Designing an antibody against phosphomevalonate dehydratase small subunit

The target is phosphomevalonate dehydratase small subunit: MRIAGRPVSEGVARGQVLLSREPITFFGGVDPKTSEVVEPSHPLKGEKLAGKILVFPHSKGSTVGSYVLLRMAKRGVAPAGVVTVRPDEVVIIGCIISGIPSMTGIDEASLGKIRPGSLAEIRVGRSHAELVLYE

The starting antibody Fv, numbered sequentially along its heavy (H:) and light (L:) chains, with target residues left unprefixed: VH: EVQLVQSGAEVKKPGESLKISCKGSGYSQLDLIIGWVRQMPGKGLEWMGIIFMIFDYIRYSPSFQGQVTISADKSITTAYLQWSSLKASDTAMYYCARGLFPIDIPYWGQGTLVTVSS VL: DIVMTQTPLSSPVTLGQPASISCRSSQSLRYDDDTSILSWLQQRPGQPPRLLIYDASNRDSGVPDRFSGSGAGTDFTLKISRVEAEDVGVYYCMQTFQLPRTFGGGTKVEIK

Predicted starting complex, target first:
Amino acid sequence: MRIAGRPVSEGVARGQVLLSREPITFFGGVDPKTSEVVEPSHPLKGEKLAGKILVFPHSKGSTVGSYVLLRMAKRGVAPAGVVTVRPDEVVIIGCIISGIPSMTGIDEASLGKIRPGSLAEIRVGRSHAELVLYE
Amino acid sequence: EVQLVQSGAEVKKPGESLKISCKGSGYSQLDLIIGWVRQMPGKGLEWMGIIFMIFDYIRYSPSFQGQVTISADKSITTAYLQWSSLKASDTAMYYCARGLFPIDIPYWGQGTLVTVSS
Amino acid sequence: DIVMTQTPLSSPVTLGQPASISCRSSQSLRYDDDTSILSWLQQRPGQPPRLLIYDASNRDSGVPDRFSGSGAGTDFTLKISRVEAEDVGVYYCMQTFQLPRTFGGGTKVEIK
Repeated sequence: MRIAGRPVSEGVARGQVLLSREPITFFGGVDPKTSEVVEPSHPLKGEKLAGKILVFPHSKGSTVGSYVLLRMAKRGVAPAGVVTVRPDEVVIIGCIISGIPSMTGIDEASLGKIRPGSLAEIRVGRSHAELVLYE
Repeated sequence: EVQLVQSGAEVKKPGESLKISCKGSGYSQLDLIIGWVRQMPGKGLEWMGIIFMIFDYIRYSPSFQGQVTISADKSITTAYLQWSSLKASDTAMYYCARGLFPIDIPYWGQGTLVTVSS
Repeated sequence: DIVMTQTPLSSPVTLGQPASISCRSSQSLRYDDDTSILSWLQQRPGQPPRLLIYDASNRDSGVPDRFSGSGAGTDFTLKISRVEAEDVGVYYCMQTFQLPRTFGGGTKVEIK
């Protein structure tokens, strides 16, 4: 299955999908040392983002969440790729400065079609972006 | 080296439209991210909003939502600020700046003075 | 919105003497134990703003070492150790911790 989107940060990466239907708070909600989701009551609480193709609707919270992404990248514990439904400043800036392949603008209905833990490949070029799910 | 070059000063009457420009160099993906700042005569700086030219993705300060339109032409690395109907209270200096986002903002355009008077 | 409050509004100083400008935010700008997301800008007469200090205490490239920033959380200070004629202008603190970006009201430094 292939899901089209809009490019944010160029690159290609593979990983297991880590899916949330809830927004993610990076600053205060993700530990930059371990990549663990620590936000209370978040559906992904306890999960590590490292090496995953992270798929979620959008971020929330402080715009310094971009620096949380950068810190994870510098420690080698960042997501392998990031996919959002809506563009937001945190993800756009954070993925660009961190070199994390990223795309946005996927159809929200697509979140329901993705099997959690599926192996996926994010492919982001200059004008095209797609998420390829292996079945 | 980053340079942001803004269009020249404008003298307008209330009710007229206006579109001013800010041209970047285009050397970096960060050059496609332009913020706008207003400075009313004798007053401080006010954040107006930001555009990510890659997507025409725009975030306005709440005070400016619906008051101005931010747009861009990515092919020439140019951001625009425009009014459909100017008011005397729009008289101000308008700056563009690269990197008015969570990272520090070292690059500013020279400013565009807009004067709106009868 | 994060409200940024600067004091004083005006700082007339004798050439060669120090100047000190305070900035307070309505909520913490602290990113971690060592970093607060607060910038200082200089606007000389008739010129666009210029970045002086980022992350509360780091001088931007080409900024003289007579400029120093300090503070964390909600309370910040910009110091000019020896004011020179070229330092005349208005100084602003700015937070980029969250949207909307907000500025302090400005402090005018002038030679008396």

All structures and outcomes here are computed predictions, and real binding may differ.

Round 1. Q: What do L:D32P in CDR-L1 and L:F97S in CDR-L3 do? A: They are predicted to be very harmful. In the starting design, L:D32 forms a salt bridge with R71, while L:F97 rests against F27, S62 and V64. The model cannot place the variant reliably, but losing both a charge and an aromatic ring is a plausible cause.

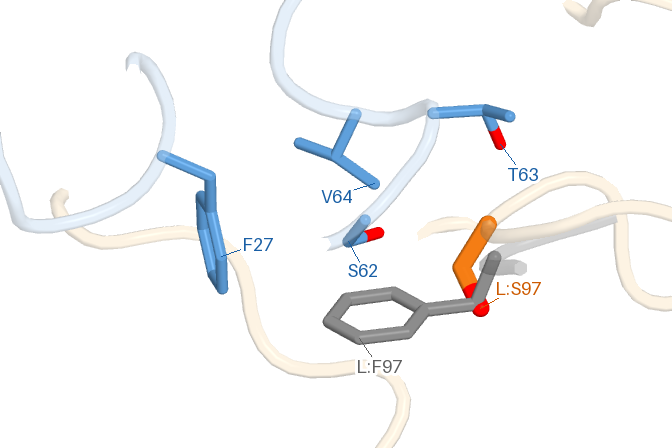
L:F97S, with the old side chain in gray, the new in orange, and target residues F27, S62, T63 and V64 in blue. In every panel, a dashed line is a polar contact in that particular model; the text follows the consensus of the predictions, so the two can differ.

Round 2. Q: How about H:P102A in CDR-H3 with L:F97V? A: This variant is predicted to bind more weakly. The original residues make backbone hydrogen bonds, H:P102 to Y67 and L:F97 to S62 and T63. Valine may cover less of the F27 patch, though the new pose is too uncertain to tell.

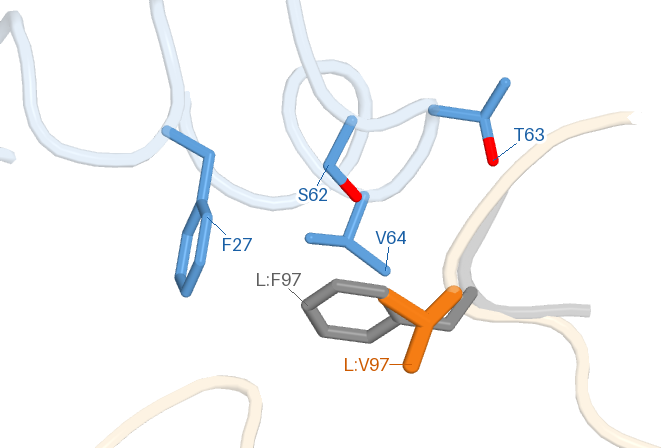
L:F97V laid onto the earlier pose, near F27, S62, T63 and V64.

Round 3. Q: What happens with H:Y57S in CDR-H2? A: It is predicted to be harmless, and the starting design stays. Tyrosine's packing against P87 and D88 gives way to a serine hydrogen bond with E89, which may offset the missing ring.

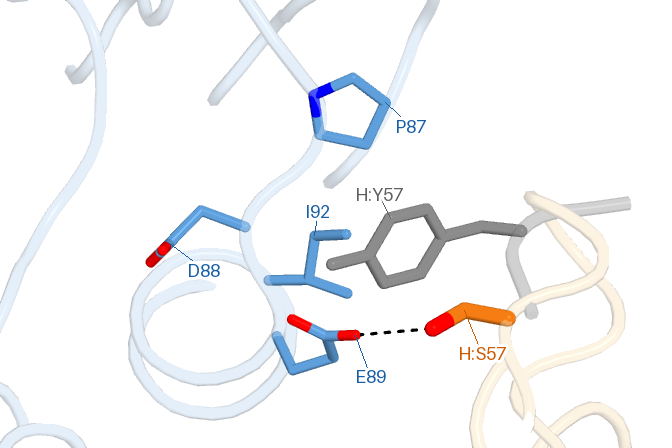
H:Y57S beside P87, D88, E89 and I92.

Round 4. Q: How does H:Q29P in CDR-H1 fare with L:Q98D in CDR-L3? A: The pair is predicted to be helpful and enters the best design so far. H:Q29 only grazes I96, whereas proline packs against this nonpolar helix residue. L:98 remains in light contact around T63. Elsewhere, H:F55 gains contact with P87 and H:F101 with E89. Better packing may explain the gain, but neither mutation is tested alone.

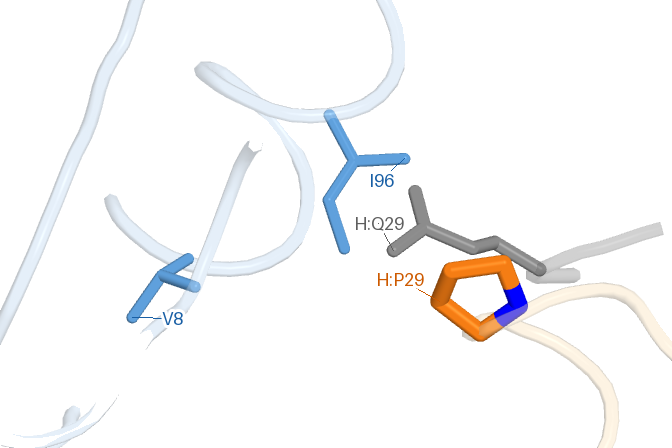
H:Q29P with V8 and I96.

Round 5. Q: What comes of H:P102V with L:F97Y? A: Binding is less likely, by the model. Valine still touches Y67 but loses the backbone hydrogen bond to it. Tyrosine preserves the packing of L:F97, yet a backbone-to-backbone bond with T63 disappears. Either loop could be sitting less well.

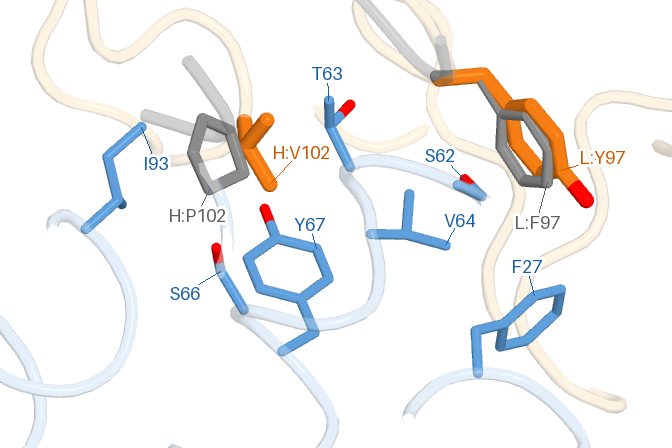
L:F97Y and H:P102V among F27, S62, T63, V64 and Y67.

Round 6. Q: What about H:F101Y in CDR-H3 and L:L99Y in CDR-L3? A: Predicted binding hardly changes, and neither is kept. Both tyrosines retain the earlier packing. H:Y101 adds hydrogen bonds to S66 and the backbones of T63, E89 and V90, and L:Y99 adds one to E89. These may only repay the cost of taking hydroxyl groups out of water.

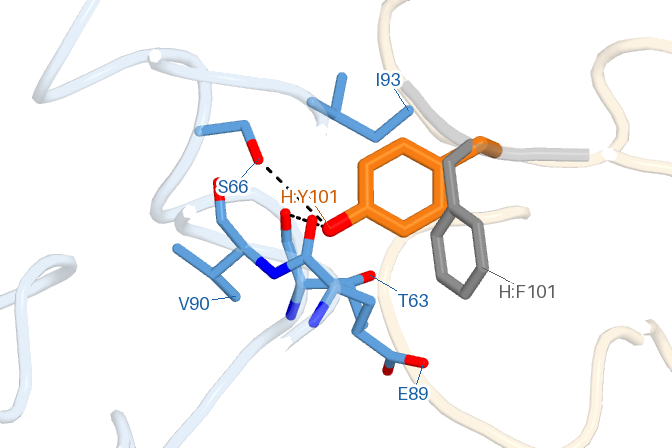
H:F101Y with T63, S66, E89, V90 and I93.

Round 7. Q: What does H:P102H do alone? A: The model treats it as harmless, though it is not carried forward. Proline's packing and backbone hydrogen bond with Y67 dwindle to a faint histidine contact, which suggests that neither is essential.

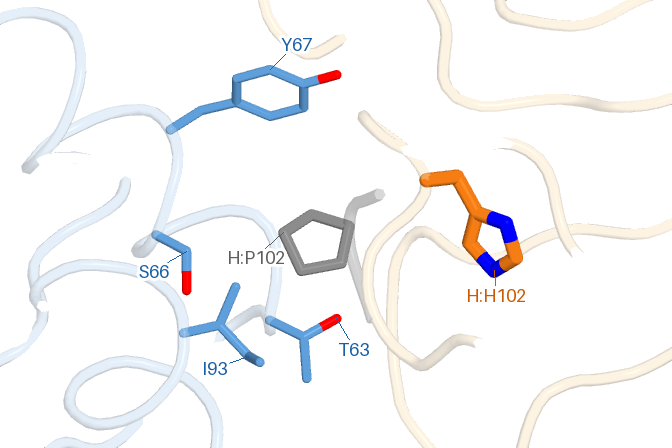
H:P102H near T63, S66, Y67 and I93.

Round 8. Q: And H:P102L with L:Y31W in CDR-L1? A: Much weaker binding is predicted. H:P102 normally meets Y67, while L:Y31 nestles among F27, V64, Y67 and R71 and hydrogen-bonds to the Y67 backbone. Tryptophan may be too bulky for that site, but with two mutations and no dependable pose, the cause stays open.

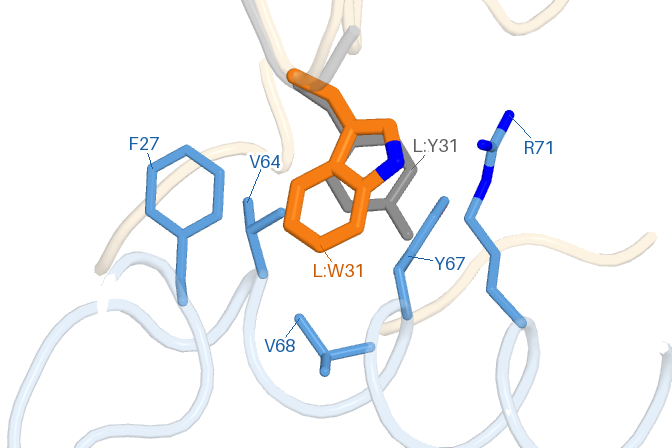
L:Y31W with F27, V64, Y67, V68 and R71.

Round 9. Q: What follows from H:L30D in CDR-H1 and L:R30G in CDR-L1? A: Together they are predicted to be harmful. H:L30 brushes I93, whereas aspartate finds no lasting contact, and L:30 skims F27 either way. H:I54 also loses a backbone hydrogen bond to R6. The faint contacts at the mutated sites do little to explain the result.

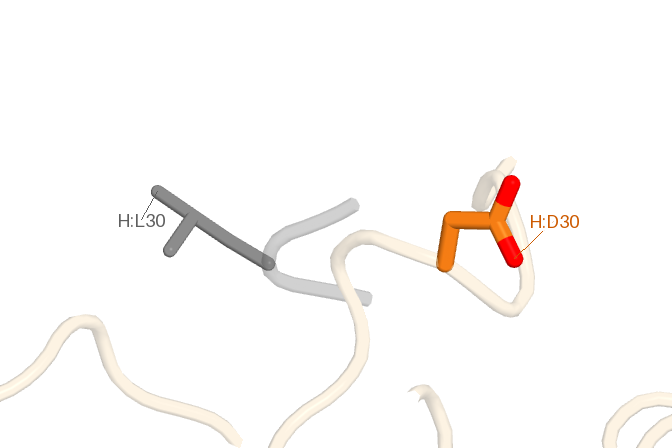
H:L30D, with the old binder laid onto the new pose and no target residue close enough to draw.

Round 10. Q: How do H:L30Y and H:P102Y fare? A: The design is less likely to bind, by the model. H:Y30 reaches I97, and H:Y102 leaves Y67 for I93. Meanwhile H:I103 loses I97, H:F55 loses P87, and H:I54 loses its bond to R6, so the larger rings may displace other parts of the interface.

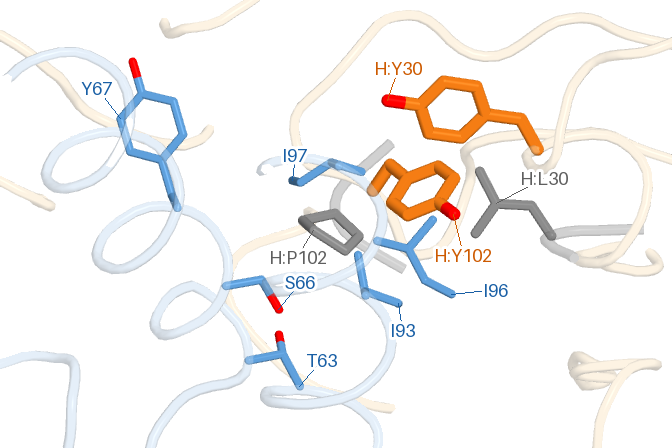
H:P102Y and H:L30Y with Y67, I93, I96 and I97.

Round 11. Q: What is the effect of H:F55V in CDR-H2? A: The variant is predicted to bind much more tightly and becomes the best design so far. Valine keeps phenylalanine's contacts with R6, P87 and T104 and gives up V8 and I92. Its backbone now hydrogen-bonds to R6 in place of H:I54. A compact, beta-branched side chain may seat the loop better against this target strand.

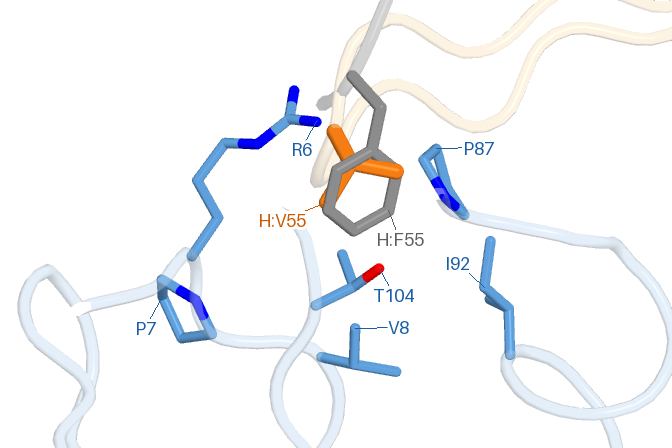
H:F55V among R6, V8, P87, I92 and T104.

Round 12. Q: What about L:D98N with L:L99T? A: The prediction is weaker binding. Asparagine turns a light contact with S62 into a hydrogen bond, but threonine loses most of leucine's packing against T63 and E89. H:Y57 also lets go of D88 and E89, and L:F97 stops packing against S62. The new bond apparently fails to compensate.

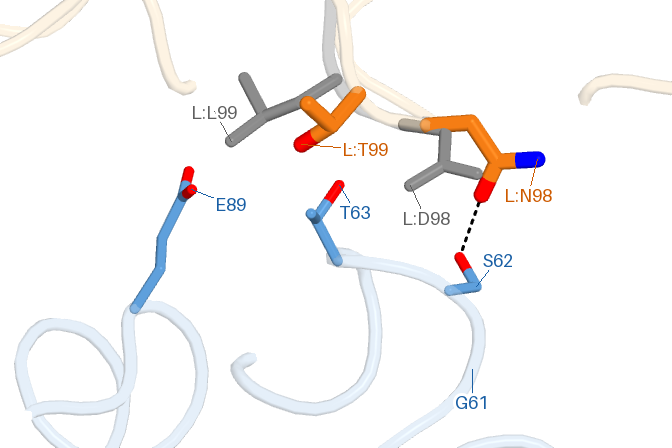
L:D98N and L:L99T beside G61, S62, T63 and E89.

Round 13. Q: What do H:F52I in CDR-H2 and L:L99G do? A: The pair is predicted to be harmless but is not adopted. Isoleucine covers E89, I92 and I93 as phenylalanine does. Glycine gives up T63 and E89, while L:F97 gains a backbone bond with V64 and L:D98 settles against S62, perhaps an even trade.

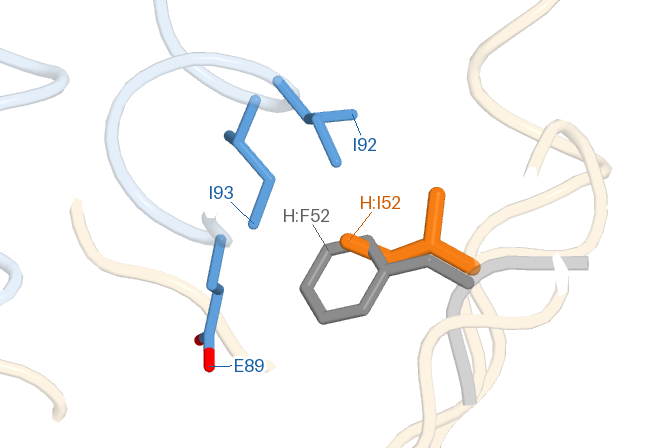
H:F52I with E89, I92 and I93.

Round 14. Q: How does H:I103G in CDR-H3 fare? A: Binding is about as likely as before, by the model, so isoleucine stays. Glycine loses most of the contact with Y67, while L:F97 gains the backbone bond with V64. This side chain seems dispensable.

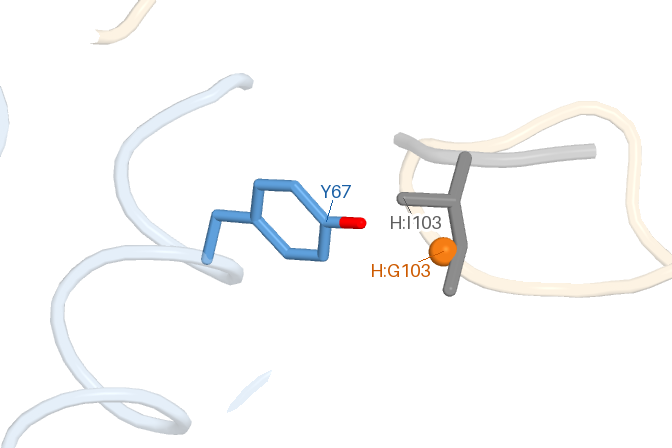
H:I103G next to Y67.

Round 15. Q: What happens when H:I103G and L:L99G are combined? A: Tighter binding is predicted, and both join the best design so far. H:G103 only brushes Y67 and L70. L:G99 swaps leucine's packing for a backbone hydrogen bond to T63, while L:D98 bonds to the backbone of T63 and L:F97 to that of V64. Removing bulk may let CDR-L3 lie closer. Comparison with round 14 suggests that L:L99G helps once H:G103 is present.

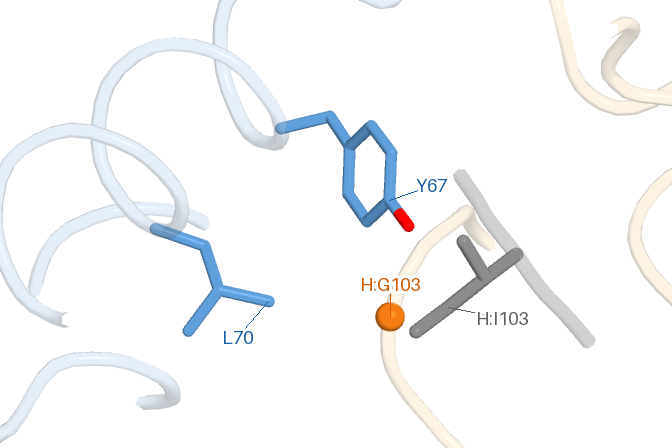
H:I103G near Y67 and L70, with the old binder laid onto the new pose.

Round 16. Q: What comes of H:I54W and H:R59N, both in CDR-H2? A: They are predicted to be very harmful. Tryptophan extends isoleucine's V8 contact to P7 and E10, but H:V55 stops packing against R6. Asparagine cannot replace the salt bridge from H:R59 to E89. The lost charge, crowding at the strand, or both could be responsible.

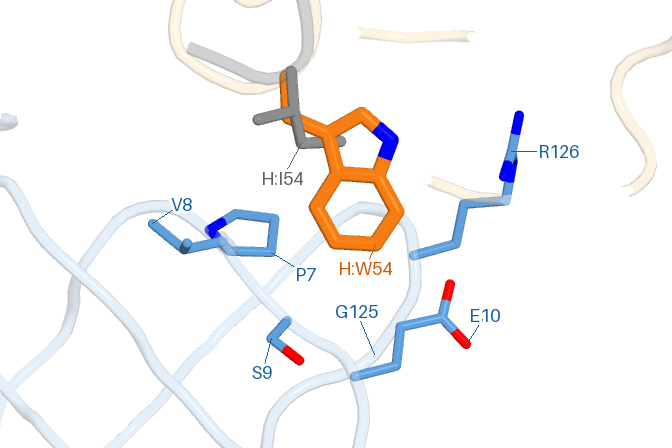
H:I54W with P7, V8, S9 and E10.

Round 17. Q: What about H:V55M with L:G99L? A: The variant is far less likely to bind, by the model. Methionine keeps the packing against R6 and P87 and adds T104, but loses the backbone bond to R6. Leucine trades the backbone bond to T63 for packing against T63 and E89, and L:F97 loses its bond with V64. Larger side chains may hold both backbones away from the target.

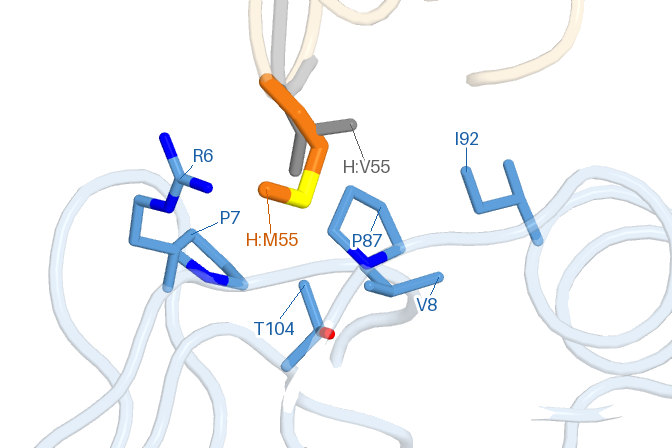
H:V55M among R6, V8, P87, I92 and T104.

The best design overall comes from round 15. It carries H:Q29P, H:F55V, H:I103G, L:Q98D and L:L99G, and is predicted to bind much more tightly than the start, with a confidently modelled interface: VH: EVQLVQSGAEVKKPGESLKISCKGSGYSPLDLIIGWVRQMPGKGLEWMGIIFMIVDYIRYSPSFQGQVTISADKSITTAYLQWSSLKASDTAMYYCARGLFPGDIPYWGQGTLVTVSS VL: DIVMTQTPLSSPVTLGQPASISCRSSQSLRYDDDTSILSWLQQRPGQPPRLLIYDASNRDSGVPDRFSGSGAGTDFTLKISRVEAEDVGVYYCMQTFDGPRTFGGGTKVEIK

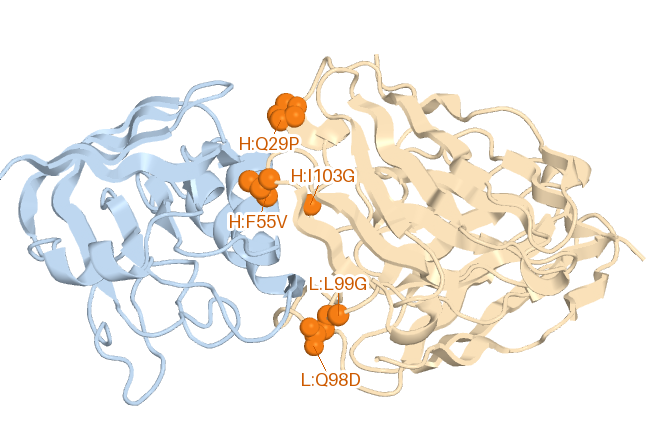
The final complex, with the target in pale blue, the binder in pale orange, and side chains that differ from the start as orange spheres.

What does this target want from a binder? The predictions favor nonpolar side chains over the helix bearing I92, I93, I96 and I97, supplied by H:P29, H:L30, H:F52 and H:F101. They favor the aromatic rings of L:Y31 and L:F97 around F27, V64 and Y67. Opposite charges complete the fit, with L:D32 facing R71, and H:R59 and L:R101 facing E89.

They also favor small residues where backbone meets target. The clearest case is valine at H:55 beside R6. Another is glycine at L:99, paired with glycine at H:103, as CDR-L3 hydrogen-bonds along S62, T63 and V64.

The model argues against extra bulk at H:54, H:55 and L:31, replacing L:F97, and removing the salt bridges, although most of that evidence comes from paired mutations. Extra side-chain contacts or hydrogen bonds alone do not reliably improve predicted binding.